# Designing a minibinder for UPF0235 protein CFH03_01348

The target is UPF0235 protein CFH03_01348, from unclassified Alphaproteobacteria; the sequence shown may be a single domain of it.

Target sequence: MADSSPFSKAPGGTFLNLRLTPKASENRIGPVVTDADGEAVLKVAVTAPPEDGKANKAMIKLLAQSWRLPKIALSVKKGATGQRKTLLIDAPVAELLKRVDKNS

The site spans helices and loops and mixes charged with nonpolar side chains. The binder is a helical protein of 69 residues, initially with no reliable pose on the target.

Starting design: NRAAALLRELREVQRRFARLQRALYRRMRRALEQNGGDELLEAVMEFVSALFNRGDDRFDREEERILRQ

Backbone model:
Amino acid sequence: MADSSPFSKAPGGTFLNLRLTPKASENRIGPVVTDADGEAVLKVAVTAPPEDGKANKAMIKLLAQSWRLPKIALSVKKGATGQRKTLLIDAPVAELLKRVDKNS
Amino acid sequence: NRAAALLRELREVQRRFARLQRALYRRMRRALEQNGGDELLEAVMEFVSALFNRGDDRFDREEERILRQ
């Protein structure tokens, strides 16, 4: 039995599994999807180019702005150069779930 | 060249400042969790968060402008 949420508890915060699409036509957060291995991921799209540094920075700015967090509260823990990423977010899981649960 | 070297020094200072901002944010977050429902502390955290983001955004814009030359 596994929790399929893209969020999971981390020491002092939350891990987030996501899939980043660079060079999109618009910035977008969501939806949550199940990938091929059954893991829940949050899809995120940014207009910034696919260079990992630029797309990652745009992703963090978008999420921080939407979730009312400082950008320094979000960091990439895994997948800095790939599309599948794990972020560490310095905020409780319950707080983040409220913000996603608003039909993003 | 000399401008590029100075910009690299400024980036290092910015990174050190960001680490301090993160440490402060984490301390404030812990205090809020210990004092749940404190509306003043929440307002202070939102204000500080916005201030940190605005400063970081300004630095990114100026760095990009300079490096384009």
């Amino acid at each position: 039995m596994a929790d399929s949420s893209p969020f999971s508890k981390a020491p002092g915060g939350t891990f987030l599994n996501l899939r980043l699409t660079p060079k999109a036509s618009e910035n977008r957060i969501g939806p949550v999807v199940t990938d091929a291995d059954g893991e829940a991921v949050l899809k995120v799209a940014v207009t910034a180019p696919p260079e990992d540094g630029k797309a990652n920075k745009a992703m963090i700015k978008l999420l921080a702005q939407s979730w009312r967090l400082p950008k320094i509260a979000l960091s990439v823990k895994k997948g800095a150069t790939g599309q599948r990423k794990t972020l560490l977010i310095d905020a409780p899981v319950a707080e983040l779930l409220k913000r996603v649960d608003k039909n993003s | 060249n000399r401008a590029a070297a100075l910009l690299r020094e400024l980036r290092e200072v910015q990174r050190r400042f960001a680490r301090l901002q993160r440490a402060l944010y984490r301390r404030m977050r812990r205090a809020l969790e210990q004092n749940g429902g404190d509306e003043l502390l929440e307002a202070v955290m939102e204000f500080v968060s916005a201030l940190f983001n605005r400063g970081d955004d300004r630095f990114d814009r100026e760095e990009e402008r300079i490096l384009r030359q």

All structures and binding effects here are computed, not measured. Each variant is made from, and compared with, the best so far, called the working design.

## Y25F/R26A/F52V

Q: What does Y25F/R26A/F52V do to the starting design?

A: Predicted binding is reduced. The changes remove a hydroxyl and a positive charge from helix 1 and a ring from helix 2. Neither design docks convincingly, so contacts cannot explain the loss.

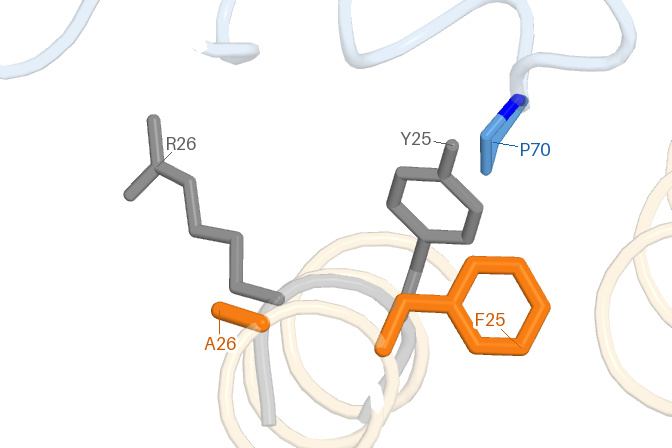
Y25F and R26A near target Pro70, with old side chains gray, new ones orange and target residues blue. Here and below, any dashes link polar atoms that lie close in one sampled model; the text follows the consensus of the predictions, so the two can differ.

## D56S

Q: How does D56S, in helix 2, fare?

A: It is predicted to strengthen binding greatly and becomes the working design. A credible pose appears, with binder Ser56 just grazing target Lys71. A small, neutral residue may fit this edge better than aspartate, though so faint a contact hardly explains the gain.

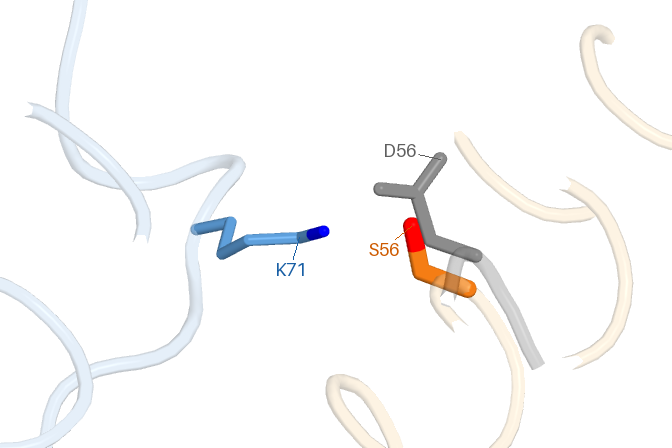
D56S beside target Lys71.

## M45I

Q: What follows from M45I, also in helix 2?

A: Predicted affinity increases, and the change is kept. Neither side chain touches the target consistently, and binder Arg29 even loses its packing against target Ala91. The benefit may be indirect, perhaps through packing within the binder.

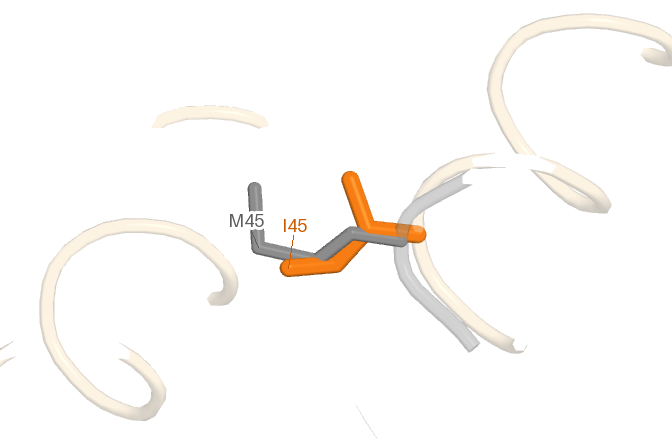
M45I, with no target residue close enough to draw.

## Q21Y/S56W/D60Q

Q: What happens with Q21Y/S56W/D60Q?

A: This variant is a much poorer predicted binder, with no dependable pose. Previously, binder Gln21 lay against target Ile72, while Ser56 brushed target Lys71 and Asp60 formed a salt bridge with it. The added bulk or the lost charge could be responsible.

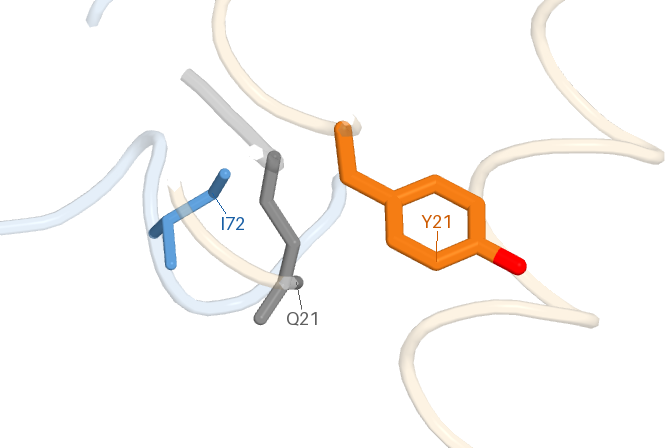
Q21Y beside target Ile72.

## Y25W

Q: How does Y25W, in helix 1, compare?

A: Predicted affinity decreases. Binder Tyr25 nestles against target Pro70, Ile72, Ala73 and Asp90 and hydrogen-bonds to the Asp90 backbone. Tryptophan keeps all of this and reaches Leu69, while binder Glu42 gains a salt bridge to target Lys98. The contacts do not account for the decline, and tyrosine stays.

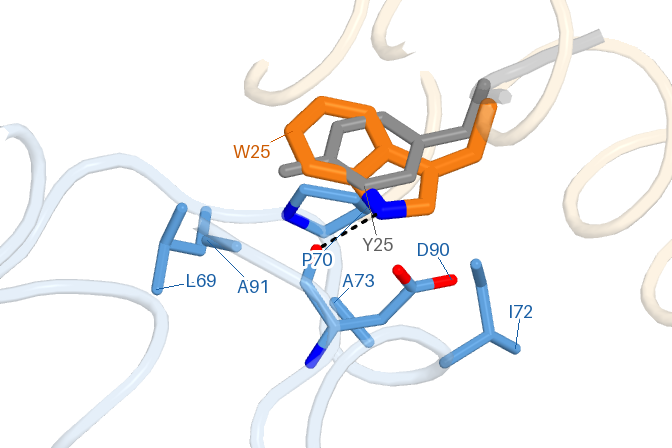
Y25W among target Leu69, Pro70, Ile72, Ala73, Asp90 and Ala91.

## R22K/L24I/E42L

Q: What is the effect of R22K/L24I/E42L?

A: Predicted binding is improved, and all three changes are carried forward. Binder Lys22 rests on target Ile72 as arginine did, and position 24 still makes no lasting contact. Leu42 now skims target Glu95, and binder Arg29 regains its packing against target Ala91. Removing a negative charge near Glu95 may help, but no change is tested alone.

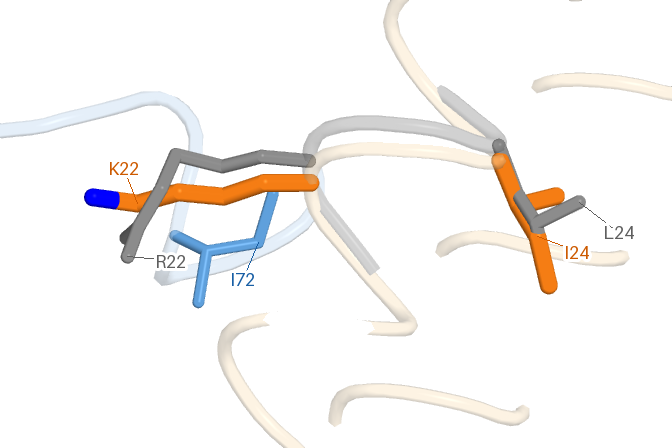
R22K and L24I, with target Ile72.

## D57Y

Q: What does D57Y do in helix 2?

A: It is predicted to be very damaging. Binder Asp57 forms a salt bridge with target Lys71, whereas tyrosine finds no stable partner. Binder Asp60 also loses its bridges to target Lys57 and Lys71, and Tyr25 slips off target Ile72. The negative charge probably helps hold the binder against these lysines.

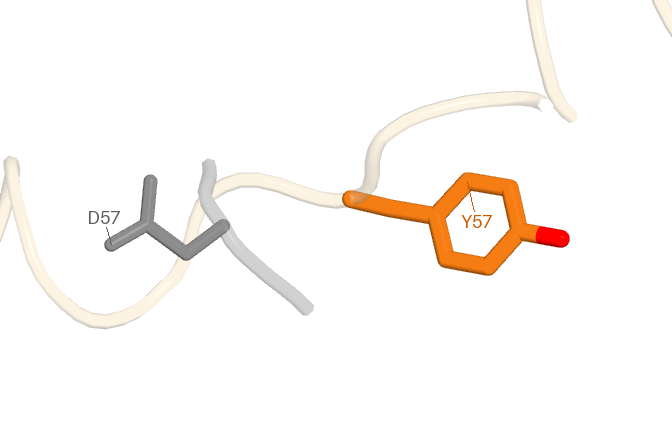
D57Y, with the old binder overlaid on the new pose and no target residue close enough to draw.

## N53I

Q: How does N53I, in helix 2, turn out?

A: Predicted affinity decreases sharply. Binder Asn53 hydrogen-bonds to the backbone of target Leu69 and Lys71 and packs against Pro70 and Lys71. Isoleucine touches Arg68, Leu69 and Pro70, but its side chain cannot form hydrogen bonds. Although contacts appear elsewhere, binder Glu46 and Asp57 lose their salt bridges to target Arg68 and Lys71, respectively. The amide likely keeps the helix aligned with this stretch of backbone.

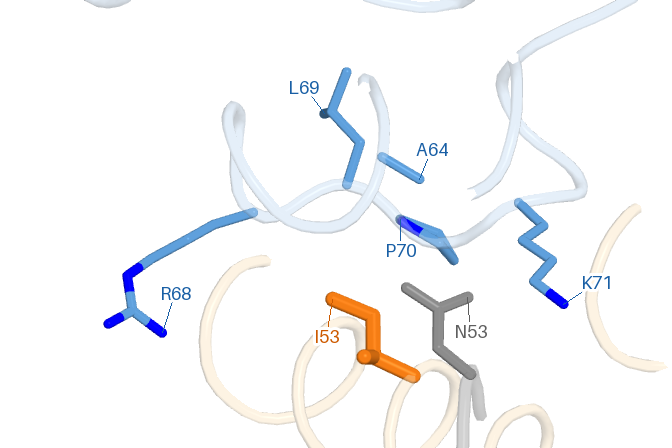
N53I among target Ala64, Arg68, Leu69, Pro70 and Lys71.

## E46Q

Q: What comes of E46Q, in helix 2?

A: Predicted binding is essentially unchanged, so the working design keeps Glu46. Glutamate forms salt bridges with target Arg68 and Arg99. Glutamine gives up both but still lies against Arg68 and hydrogen-bonds to it, suggesting that a polar group with this reach is enough.

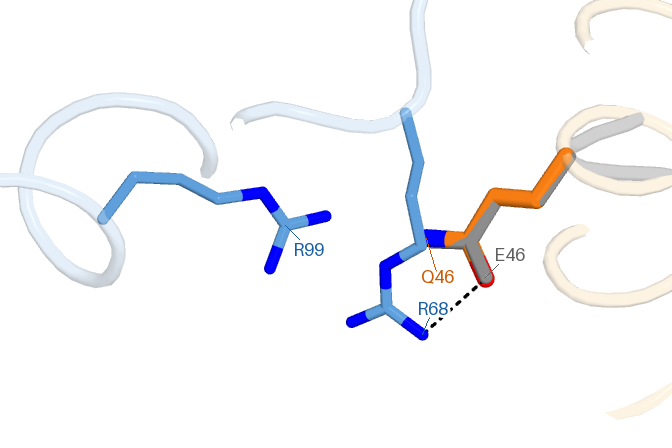
E46Q facing target Arg68 and Arg99.

## R26K/R29I/F52E

Q: How does the binder respond to R26K/R29I/F52E?

A: The combination is predicted to weaken binding greatly, and the pose becomes uncertain. Binder Arg26 pairs with target Asp90, Arg29 pairs with Glu95 and leans on Ala91, and Phe52 grazes Pro70. Isoleucine cannot replace a salt bridge, but any of the three changes may contribute.

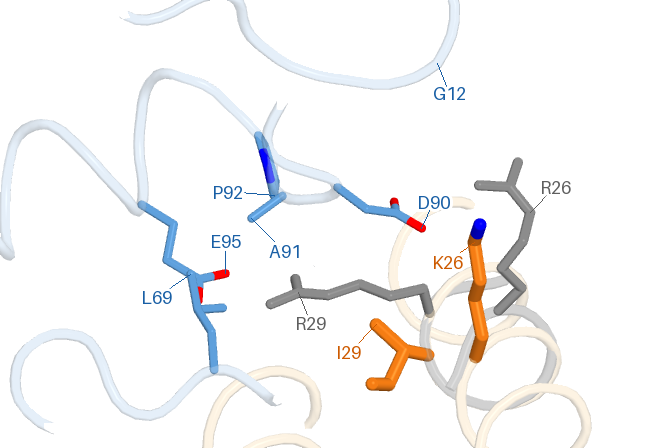
R29I and R26K overlaid on the earlier pose, near target Asp90, Ala91, Pro92 and Glu95.

## Y25V/E46D

Q: What results from Y25V/E46D?

A: Predicted binding is severely reduced, leaving no trustworthy pose. Valine lacks the ring that covers target Pro70, Ile72 and Ala73 and the hydroxyl that can reach Asp90. Aspartate keeps the charge but may fall short of target Arg68 and Arg99. The two effects cannot be separated.

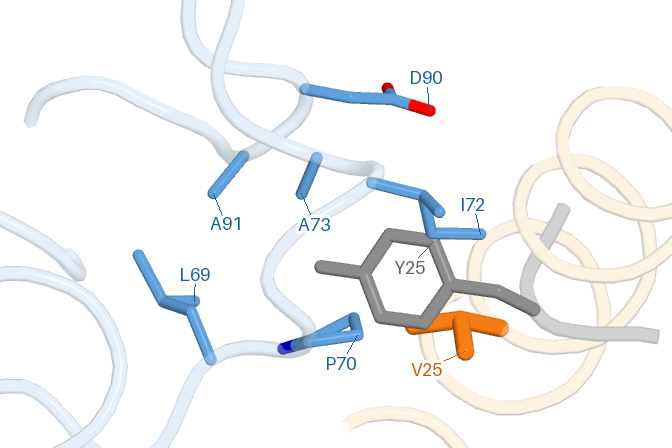
Y25V with target Leu69, Pro70, Ile72, Ala73, Asp90 and Ala91.

## R29D/F52M

Q: What does R29D/F52M bring about?

A: Predicted affinity decreases steeply, and the binder shifts. Binder Asp29 bridges to target Arg68 and Arg99 but sits close to the like-charged Glu95, formerly the partner of Arg29. Met52 loses the light touch on target Pro70. Binder Gln14 and Ala18 move onto target Ile72, while Lys22 and Tyr25 leave it. Charge reversal is a plausible cause, though it is not isolated.

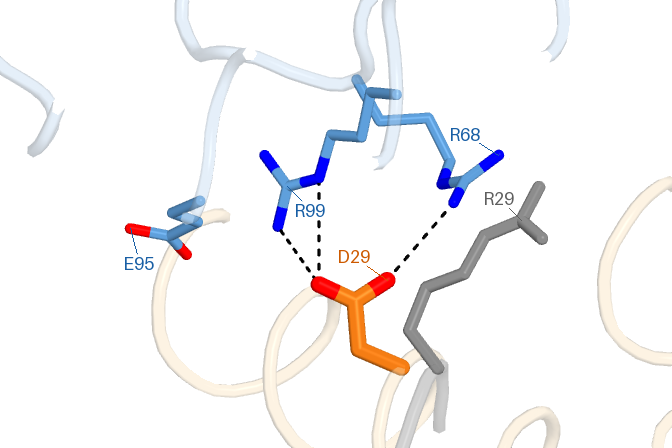
R29D with target Arg68, Glu95 and Arg99, the old binder overlaid on the new pose.

## Y25F/S49E

Q: How does Y25F/S49E perform?

A: It is a far poorer predicted binder and does not dock reliably. Phenylalanine cannot make the hydrogen bond from binder Tyr25 to target Asp90. Binder Ser49 sits against target Leu69 and Pro70, a nonpolar spot that may not accommodate a longer, charged glutamate. Either change could be at fault.

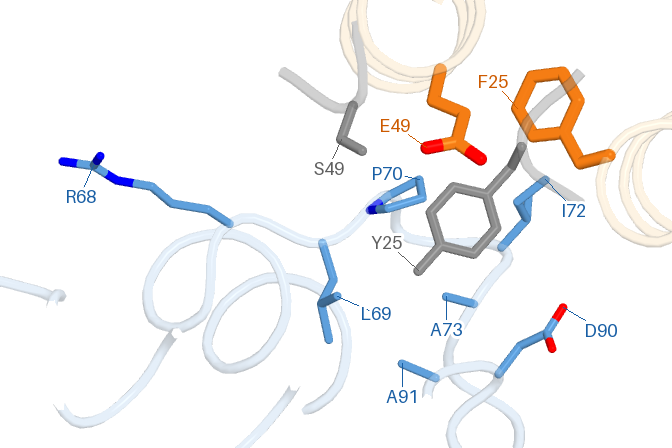
Y25F and S49E with target Arg68, Leu69, Pro70, Ile72 and Asp90.

## Y25Q

Q: What happens with Y25Q?

A: The change is predicted to be highly damaging, and no convincing pose remains. Glutamine can donate a hydrogen bond, but it is shorter and more flexible than tyrosine. It probably cannot replace the ring's broad contact with target Pro70, Ile72 and Ala73.

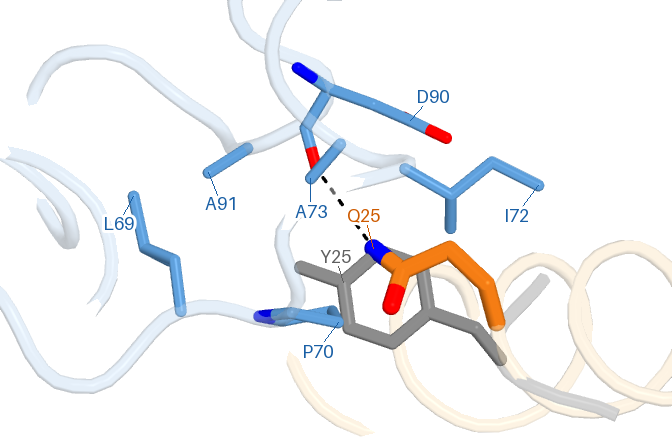
Y25Q with target Leu69, Pro70, Ile72, Ala73, Asp90 and Ala91.

## Y25F

Q: What does Y25F do by itself?

A: Predicted binding is greatly reduced. The ring still meets target Pro70, Ala73 and Asp90, but loses Ile72 and the hydrogen bond to the Asp90 backbone. Since only a hydroxyl is removed, that bond appears important. This fits the smaller loss with tryptophan, which has both a ring and a donor.

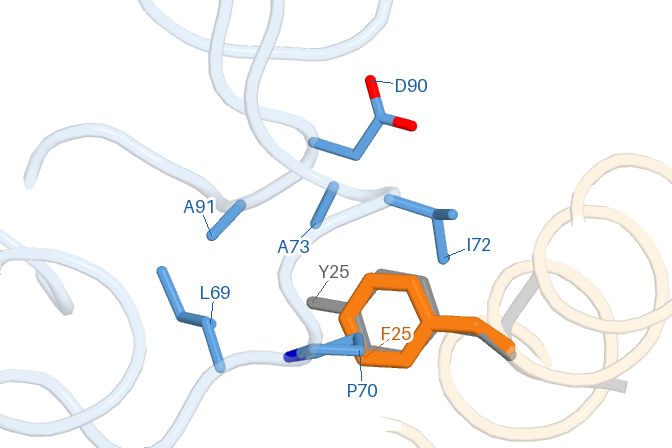
Y25F with target Leu69, Pro70, Ile72, Ala73, Asp90 and Ala91.

## L6Q/L10I

Q: How does L6Q/L10I, in helix 1, compare?

A: The pair is predicted to be advantageous and joins the working design. Neither position holds a contact with the target, before or after. Elsewhere, binder Asp57 gains a salt bridge to target Lys61, while Asp60 loses one to target Lys57. This exchange does not clearly explain the gain.

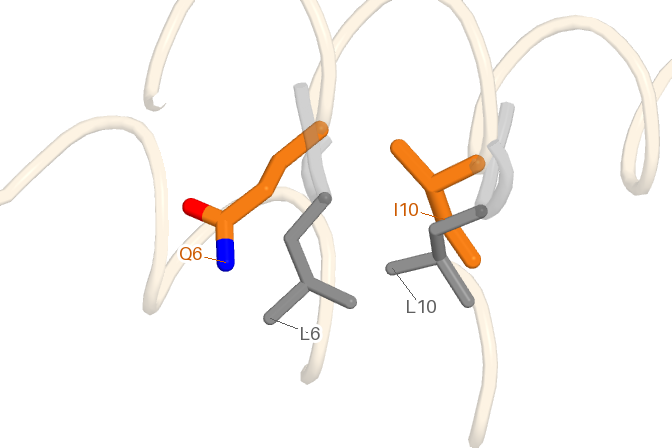
L6Q and L10I, with no target residue close enough to draw.

## K22R/R30A/F47A

Q: What is the outcome of K22R/R30A/F47A?

A: These changes are predicted to be tolerated, with no clear gain, so the working design stands. Binder Arg22 lies on target Ile72 as lysine did, plausibly because both have long hydrocarbon stems. Positions 30 and 47 stay out of the interface.

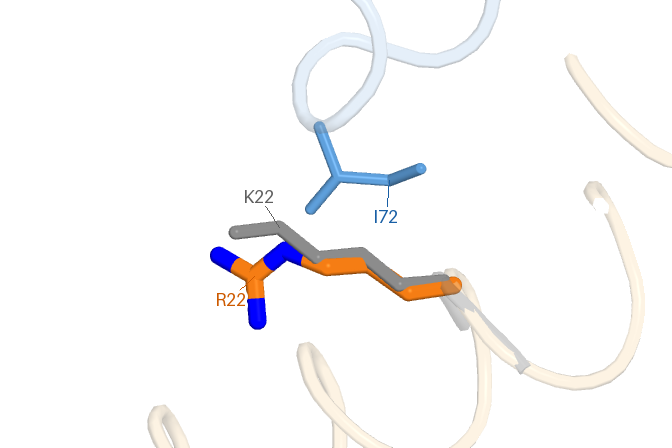
K22R beside target Ile72.

## The resulting design

The best design carries L6Q/L10I/R22K/L24I/E42L/M45I/D56S. It is a far better predicted binder than the start, with a confidently modelled interface.

Final design: NRAAAQLREIREVQRRFARLQKAIYRRMRRALEQNGGDELLLAVIEFVSALFNRGSDRFDREEERILRQ

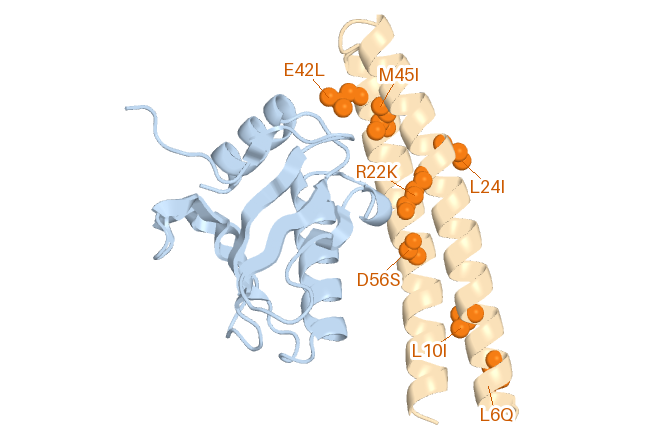
The whole complex, with the target pale blue, the binder pale orange and side chains that differ from the start as orange spheres.

## What this target wants from a binder

The predictions favor two central anchors that hydrogen-bond to the target's backbone. Binder Tyr25 covers target Pro70, Ile72 and Ala73 while bonding to Asp90, and the amide of binder Asn53 bonds to target Leu69 and Lys71. Around them, binder Gln21 and Lys22 pack against target Ile72, and the small Ser49 fits against Leu69 and Pro70.

The favored designs also match charges. On helix 1, binder Arg26 and Arg29 meet target Asp90 and Glu95. On helix 2, Asp57 meets target Lys61 and Lys71, with Asp60 also engaging Lys71. Binder position 46 accepts glutamate or glutamine opposite target Arg68, and position 56 does much better with serine than aspartate.

The predictions argue against replacing Tyr25, putting a nonpolar residue at 53, or swapping the charge at 57 for a ring. Losing the positive charge at 29, adding glutamate at 49 and adding bulk at 21 or 56 also look risky, though these appear only alongside other changes.